# Mutating an antibody Fv against a MoaD/ThiS family protein

The target is a MoaD/ThiS family protein from Bacteroidota, possibly a single domain of it. Its site comprises the C-terminal tail and neighboring loop, strand and helix residues. All structures and binding outcomes here come from computational prediction, and none is an assay measurement.

Target sequence: MKIHVLTFGVINEIISDNNFEVESACTVLQLRNYLNTHHTALMELPYLIAVNNAIAPEQLILDAEDEIALLPPFSGG

Starting Fv sequence: VH: EVQLVQSGAEVKEPGSSVKVSCKASGGSLSRYAYSWVRQAPGQGLEWMGVIIPIAGITNYAQKFQGRVTITADESTTTVYMELSSLRSDDTALYYCARLNFNYSSSESEDERKRPWGQGTLVTVSS VL: AIRMTQSPSSLSASVGDRVTITCRASQSVHSVLNWYQQKPGKAPKVLIYGASKLESGVPSRFSGSGSGTDFTLTISRLQPEDFATYYCQQNVGLSASFGGGTKVEIK

Structure prediction before any mutation:
Amino acid sequence: MKIHVLTFGVINEIISDNNFEVESACTVLQLRNYLNTHHTALMELPYLIAVNNAIAPEQLILDAEDEIALLPPFSGG
Amino acid sequence: EVQLVQSGAEVKEPGSSVKVSCKASGGSLSRYAYSWVRQAPGQGLEWMGVIIPIAGITNYAQKFQGRVTITADESTTTVYMELSSLRSDDTALYYCARLNFNYSSSESEDERKRPWGQGTLVTVSS
Amino acid sequence: AIRMTQSPSSLSASVGDRVTITCRASQSVHSVLNWYQQKPGKAPKVLIYGASKLESGVPSRFSGSGSGTDFTLTISRLQPEDFATYYCQQNVGLSASFGGGTKVEIK
Repeated sequence: MKIHVLTFGVINEIISDNNFEVESACTVLQLRNYLNTHHTALMELPYLIAVNNAIAPEQLILDAEDEIALLPPFSGG
Repeated sequence: EVQLVQSGAEVKEPGSSVKVSCKASGGSLSRYAYSWVRQAPGQGLEWMGVIIPIAGITNYAQKFQGRVTITADESTTTVYMELSSLRSDDTALYYCARLNFNYSSSESEDERKRPWGQGTLVTVSS
Repeated sequence: AIRMTQSPSSLSASVGDRVTITCRASQSVHSVLNWYQQKPGKAPKVLIYGASKLESGVPSRFSGSGSGTDFTLTISRLQPEDFATYYCQQNVGLSASFGGGTKVEIK
């Protein structure tokens, strides 16, 4: 299954290829583990995964058509 | 230079609602998050909630869940906070603030700034 | 919710003193921690973001350190204009919470 992730802020400097091949029935947790393993700088960031404009629970199963975004921590107010 | 300009002071009756505006001059809302923070007289800072306008995502502090609504209007570059069922202990100075994602070497100096609004005094009469 | 415990609640110091303020999180916030200065009648001003990064225009006598749960703001040589209240804040999980504040008074 091919997925595309949108990246923001500092994550744009960590991830240069935003397209990934993952197993079918991949969960949000499994995606996080995959990303952290392939881009170890992400392990130091408590980033969030949003799916279709909502923060996703870890057990959510991804679809190839999902809009996936990686949101780094905010700073300020 | 980016500025957050808030609506003027309000005096409200208990049980009513207040809606405070926060206009972001000089730019789009789309690359940022915006938060609301209040400060009761003589007290510390209290975080109320956040909006990510481009993602349509909000999150509220548990204390305010069910009473606070944060919205954004991209066409007017304005963020709003509405607090309902007002009580006397909601008397406070209400601030909006712009949040950045973490630093990036490709961002301009203005894009890294973390401005606060001037504050809006909301007084709830007893 | 992540609870932030800030200490001391107030302190008195002389101009030129080294001042240290601490902030402890109830669980790890990694390095996602800010420090603010607030003077009476003014909005808070960011001093430090990312635990240790100095905001543009902030004097180098301010520094931040720590990661995980324990954080420190240091003013290396206190100046008269540093008389203010200081807050820490975490920004983890699309959320935030502030420490209770530290009022720094000139002795």

The prefixes H: and L: mark the binder's heavy and light chains, each numbered sequentially; unprefixed residues belong to the target. The tail runs Pro72, Pro73, Phe74, Ser75, Gly76, Gly77. Each variant is made from, and compared with, the best design so far, called the reference.

## Variant 1

The CDR-H3 mutations H:p.Ser104Asn, H:p.Ser105Arg and H:p.Ser106Arg leave the calculated ranking about the same. Both H:Ser104 and H:Ser105 give up their hydrogen bonds to Glu13. Neither arginine pairs with that acid: H:Arg105 lies against Val10, and H:Arg106 has no stable contact. The Glu13 bonds may be dispensable, or offset by gains such as a hydrogen bond from H:Asn102 to the Val10 backbone.

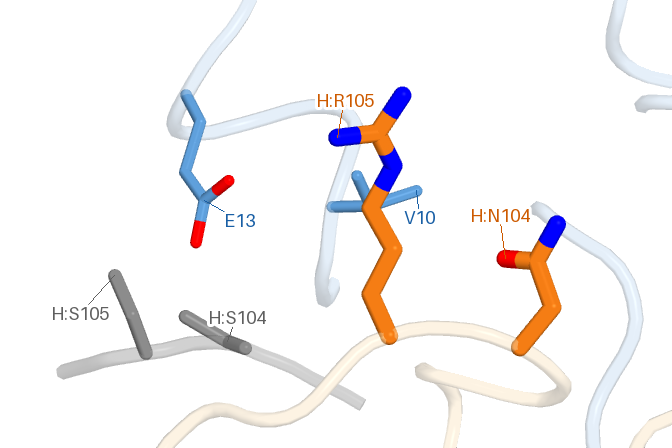
H:p.Ser105Arg and H:p.Ser104Asn near Val10 and Glu13, with the old binder overlaid on the new pose, old side chains gray, new ones orange and target residues blue. These views use one predicted model apiece and draw its polar contacts as dashes; only those that persist from model to model count as bonds in the text.

## Variant 2

The calculation is indifferent to H:p.Asn100Tyr with H:p.Glu107Thr, both in CDR-H3. H:Tyr100 keeps the asparagine's backbone-to-backbone hydrogen bond with Ser75, which needs no particular side chain. Position H:107 stays out of the interface.

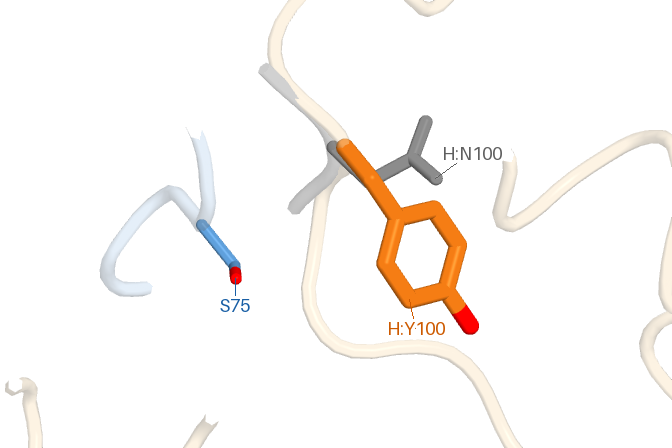
H:p.Asn100Tyr beside Ser75.

## Variant 3

Combining L:p.Val32Ile in CDR-L1 with L:p.Asn91Arg and L:p.Leu94Arg in CDR-L3 is disfavored by the calculation. No reliable binding geometry emerges, so the new contacts are unknown. In the reference, L:Val32 meets Pro46 and Pro73, L:Asn91 meets Phe74 and the Gly76 backbone, and L:Leu94 covers Leu48, Ile55 and Phe74. Long, charged arginines plausibly suit this largely nonpolar surface poorly.

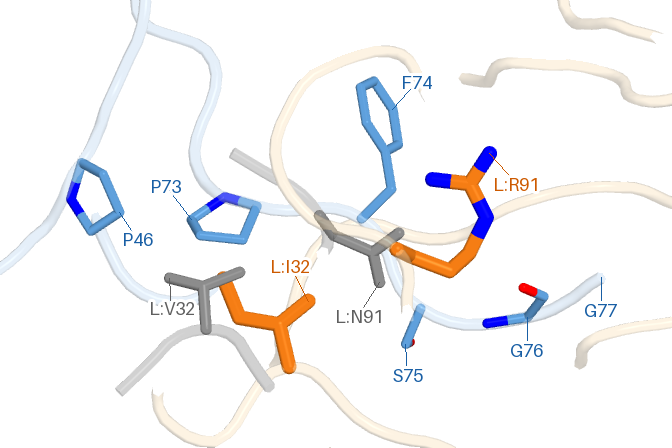
L:p.Asn91Arg and L:p.Val32Ile with Pro46 and the tail from Pro73 to Gly77.

## Variant 4

The calculation favors H:p.Asn102Gln, H:p.Tyr103Ser and L:p.Asn91Thr together, and this variant becomes the reference. H:Gln102 retains the backbone hydrogen bond with Pro73 and adds one with Val10, linking tail and helix. H:Ser103, like the tyrosine, only grazes the target. L:Thr91 stays against Phe74 and bonds to its backbone instead of that of Gly76, which L:Asn34 takes over. Better backbone pairing may explain the gain, although other bonds to Gly77 and Glu13 are lost and no mutation is isolated.

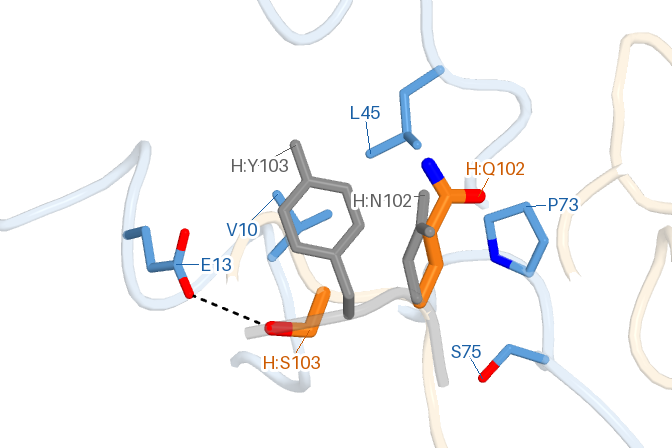
H:p.Asn102Gln and H:p.Tyr103Ser with Val10, Glu13, Leu45, Pro73 and Ser75.

## Variant 5

H:p.Arg31Trp in CDR-H1, H:p.Leu99Tyr in CDR-H3 and the framework mutation L:p.Tyr49Arg are jointly disfavored. H:Trp31 trades a hydrogen bond to the Thr7 backbone for contact with Leu6 and Phe8, and L:Arg49 largely loses the tyrosine's contact with Ser75. H:Tyr99 still lines Phe74, Gly76 and Gly77 and bonds to the Gly77 backbone, but H:Ser35 and L:Asn34 lose their bonds to the tail. The larger ring may crowd these glycines.

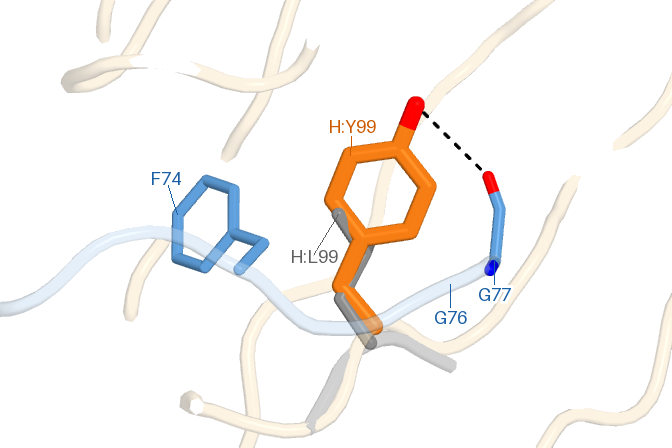
H:p.Leu99Tyr with Phe74, Gly76 and Gly77.

## Variant 6

With H:p.Gly56Ala, H:p.Phe101Trp and L:p.Ser95Val, the prediction is essentially unchanged. H:Trp101 keeps the phenylalanine's contacts with Phe8, Leu71, Pro72 and Phe74 and also reaches Gly9, while H:Ile52 loses Phe8. This hydrophobic patch seems to accept either ring. H:Ala56 only brushes Asn53, and L:Val95 stays clear of the target.

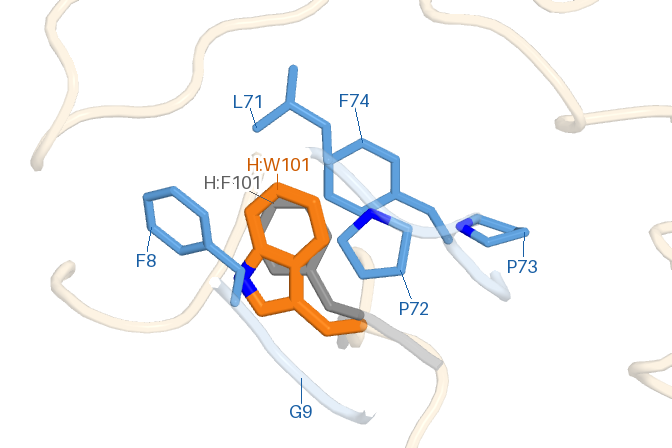
H:p.Phe101Trp among Phe8, Gly9, Leu71, Pro72, Pro73 and Phe74.

## Variant 7

Pairing H:p.Leu99Tyr with H:p.Ser104Arg is disfavored by the calculation. The tyrosine touches the same tail residues as the leucine, and H:Arg104 exchanges the Glu13 hydrogen bond for contact with Val10. That bond also disappears in variant 1 without a net penalty, so suspicion falls on H:Tyr99, shared with variant 5, though it is never tested alone.

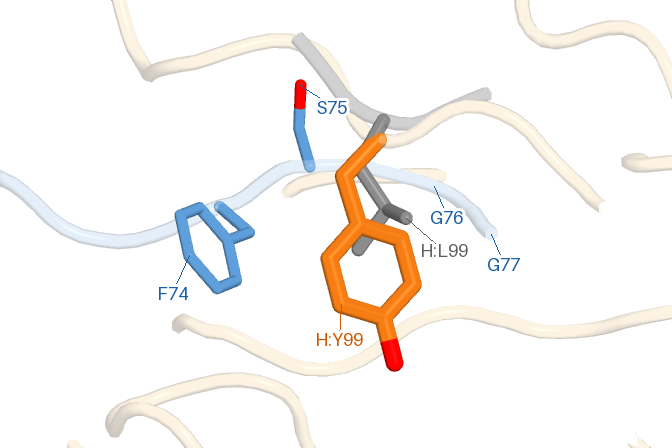
H:p.Leu99Tyr beside the tail from Phe74 to Gly77.

## Variant 8

The calculation disfavors the set H:p.Ala33Gly, H:p.Ile57Tyr and L:p.Thr91Phe. Without its methyl group, position H:33 in CDR-H1 scarcely reaches Phe74. In CDR-H2, H:Tyr57 shifts from Ala50 and Asn53 to Ile55, and H:Ala55 loses its bond to Asn53. L:Phe91 meets Gly77, giving up both packing and hydrogen bonding with Phe74. A looser enclosure around Phe74 is a likely cost.

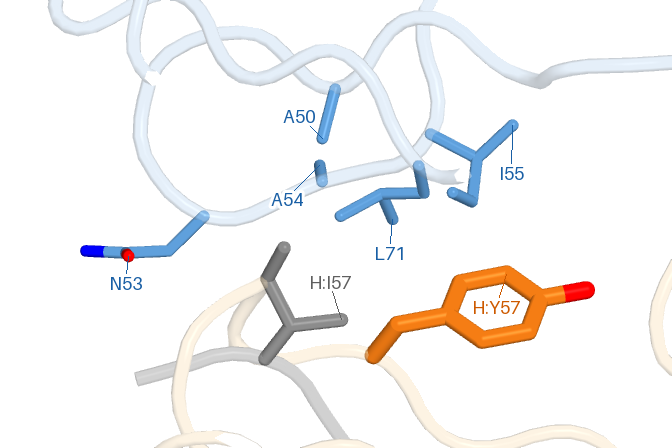
H:p.Ile57Tyr with Ala50, Asn53, Ala54, Ile55 and Leu71.

## Variant 9

L:p.His30Tyr, L:p.Thr91Ser and L:p.Ser95Tyr are together neither favored nor disfavored. L:Ser91 preserves the threonine's packing and hydrogen bond with Phe74, suggesting that a small hydroxyl side chain suffices, although L:Asn34 releases Gly76. In CDR-L1, L:Tyr30 rests on Pro46 as the histidine does. L:Tyr95 finds no lasting partner.

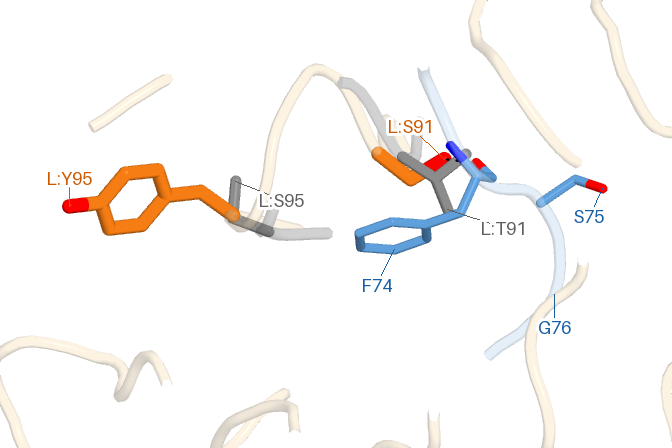
L:p.Thr91Ser and L:p.Ser95Tyr with Phe74, Ser75 and Gly76.

## Variant 10

H:p.Arg31Lys, H:p.Gly56Asn and H:p.Ser105Lys are favored by the calculation and pass into the reference. H:Lys31 drops the hydrogen bond to the Thr7 backbone, H:Lys105 loses a marginal contact with Glu13, and H:Asn56 remains at the fringe of Asn53. These contacts do not explain the improvement.

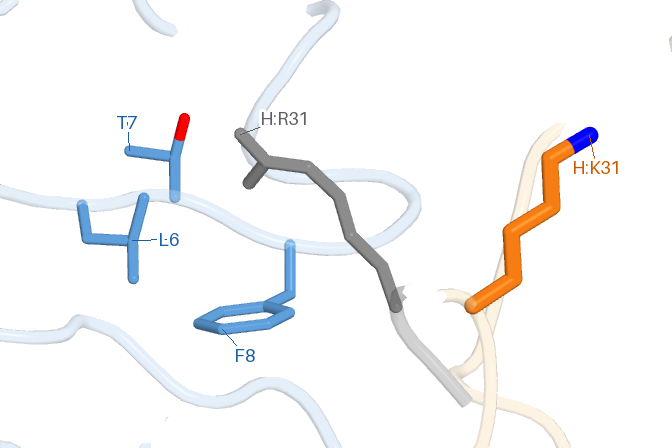
H:p.Arg31Lys near Leu6, Thr7 and Phe8.

## Variant 11

The pair H:p.Ser35Pro and L:p.Gly93Asp is favored, and both are carried forward. In CDR-H1, proline removes the serine's hydrogen bond to the Gly77 backbone, and other heavy-chain contacts with the tail loosen. In CDR-L3, L:Asp93 lies against Leu48, which the glycine hardly reaches. Meanwhile H:Asn56 and H:Thr58 form backbone hydrogen bonds with Asn53, and H:Ile57 meets Ala50. Closer seating of CDR-H2 may outweigh the losses at the tail.

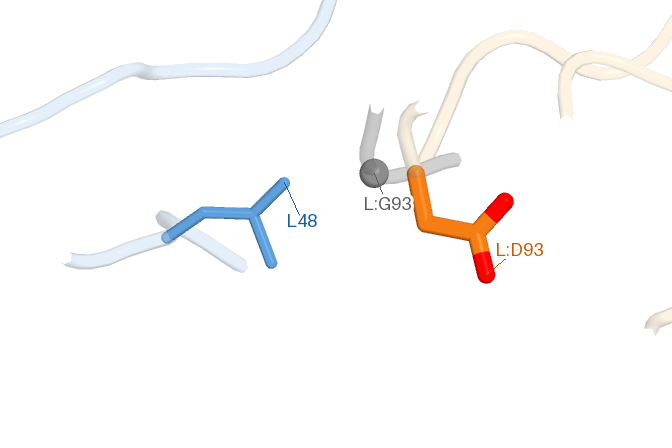
L:p.Gly93Asp beside Leu48.

## Variant 12

Introducing H:p.Ile57Val, H:p.Ser104Asp and L:p.His30Phe gives a variant that the calculation disfavors. The shorter H:Val57 keeps Ala50 and Asn53 but loses Leu71, while L:Phe30 maintains contact with Pro46. H:Asp104 retains a backbone bond to Glu13 but replaces the serine's side-chain bond with a nearby negative charge. Repulsion between the acids is a plausible cause.

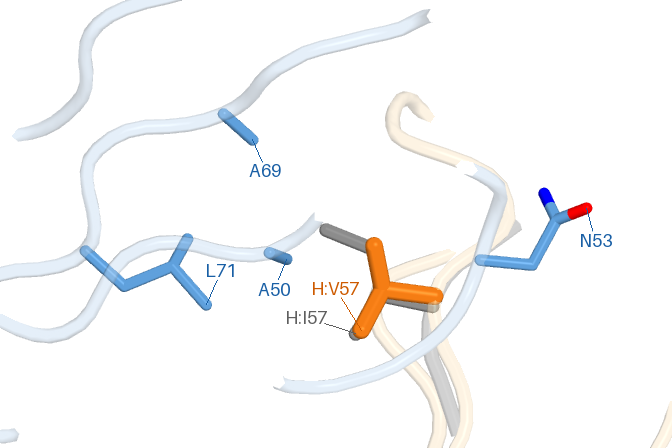
H:p.Ile57Val with Ala50, Asn53, Ala69 and Leu71.

## Variant 13

H:p.Pro53Leu, H:p.Ile57Val and H:p.Ser108Asp are favored as a group, giving a new reference. Positions H:53 and H:108 lack persistent target contacts before and after. H:Val57 keeps only Asn53, H:Ile52 moves from Phe8 and Leu71 onto Phe74, and H:Ala55 loses its bond to Asn53. The contacts offer no clear explanation, though replacing proline may let CDR-H2 settle differently. The valine's presence here suggests that it is not the main liability in variant 12.

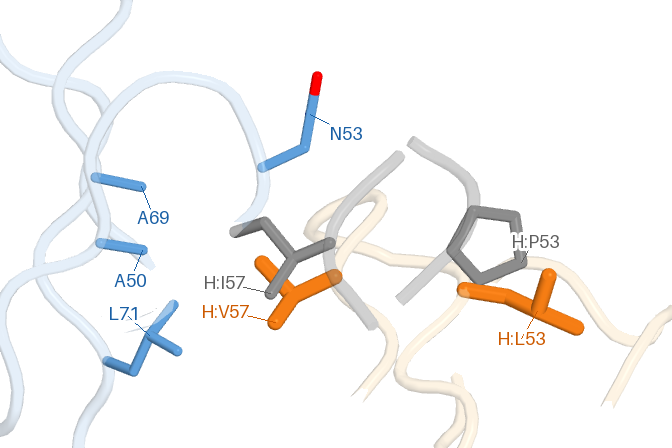
H:p.Ile57Val and H:p.Pro53Leu with Ala50, Asn53, Ala69 and Leu71.

## Variant 14

The reversion H:p.Pro35Ser, together with H:p.Glu107Ser and L:p.His30Phe, is disfavored by the calculation. H:Ser35 recovers its hydrogen bond to the Gly77 backbone, L:Phe30 reaches Glu44 as well as Pro46, and H:Ser107 remains away from the target. Although L:Tyr49 loses Gly76, the contacts mostly increase and do not account for the decline.

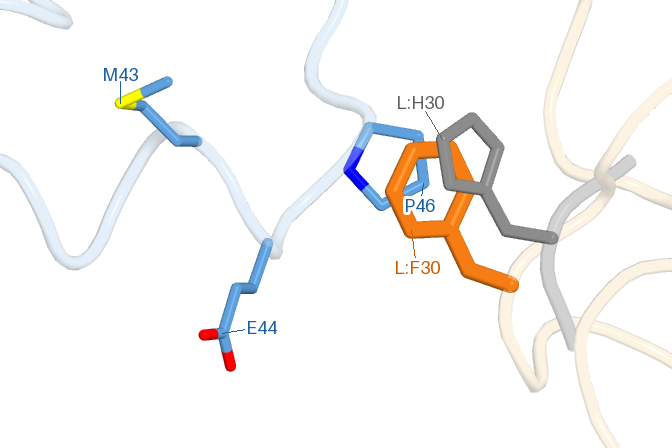
L:p.His30Phe near Met43, Glu44 and Pro46.

## Variant 15

H:p.Glu107Ser and L:p.His30Phe without the reversion make no appreciable difference to the calculation. L:Phe30 sits on Pro46 like the histidine, H:Ser107 has no stable contact, and H:Arg114 gains a bond to the Ser75 backbone. Comparison with variant 14 isolates H:p.Pro35Ser as the unfavorable mutation in this background. Proline may help by shaping the binder, since it makes no lasting target contact.

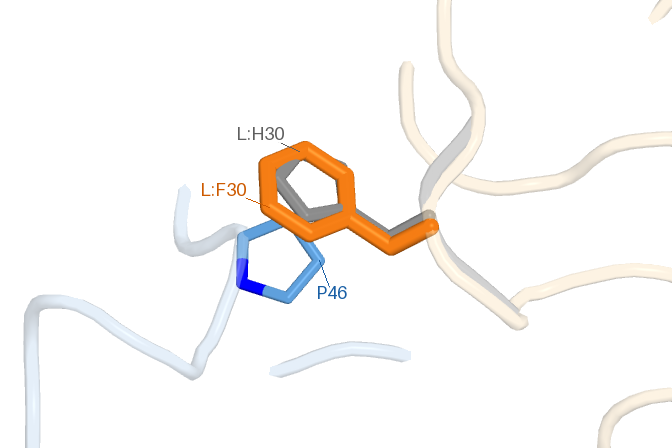
L:p.His30Phe beside Pro46.

## What the predictions favor

The best design is variant 13, which accumulates the mutations of variants 4, 10, 11 and 13. It is favored over the start by a large margin, and its interface is predicted with confidence.

Final Fv sequence: VH: EVQLVQSGAEVKEPGSSVKVSCKASGGSLSKYAYPWVRQAPGQGLEWMGVIILIANVTNYAQKFQGRVTITADESTTTVYMELSSLRSDDTALYYCARLNFQSSKSEDEDERKRPWGQGTLVTVSS VL: AIRMTQSPSSLSASVGDRVTITCRASQSVHSVLNWYQQKPGKAPKVLIYGASKLESGVPSRFSGSGSGTDFTLTISRLQPEDFATYYCQQTVDLSASFGGGTKVEIK

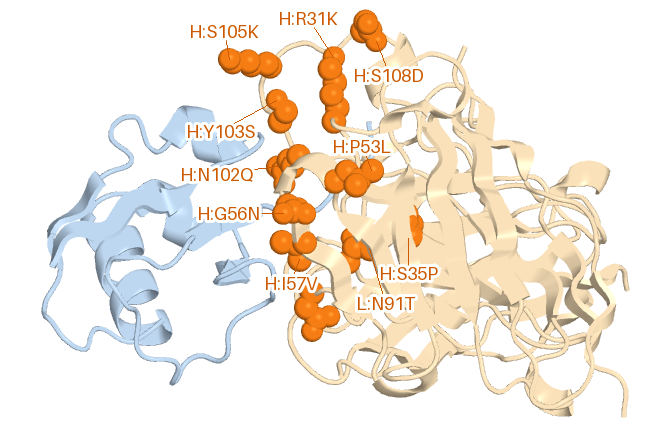
The final complex, with the target pale blue, the binder pale orange and side chains that differ from the start as orange spheres.

The predictions favor enclosing Phe74 with H:Ala33, H:Ile52, H:Leu99, H:Phe101, L:Thr91 and L:Leu94. Position H:101 suits an aromatic ring that also covers Phe8, Leu71 and Pro72. Position L:91 suits a small polar residue, and leucine at L:94 spans Leu48 and Ile55. Histidine, tyrosine or phenylalanine serves at L:30 against Pro46.

Polar recognition relies on the binder's backbone: H:Asn100 pairs with Ser75, H:Gln102 with Val10 and Pro73, and H:Asn56 with Asn53. Proline at H:35 is preferred to a serine that bonds to Gly77, so an added hydrogen bond does not guarantee a better prediction.

The choices to avoid, all inferred from combined mutations, are bulky residues at H:99 and L:91, arginine at L:94, glycine at H:33, tyrosine at H:57 and an acid at H:104 beside Glu13.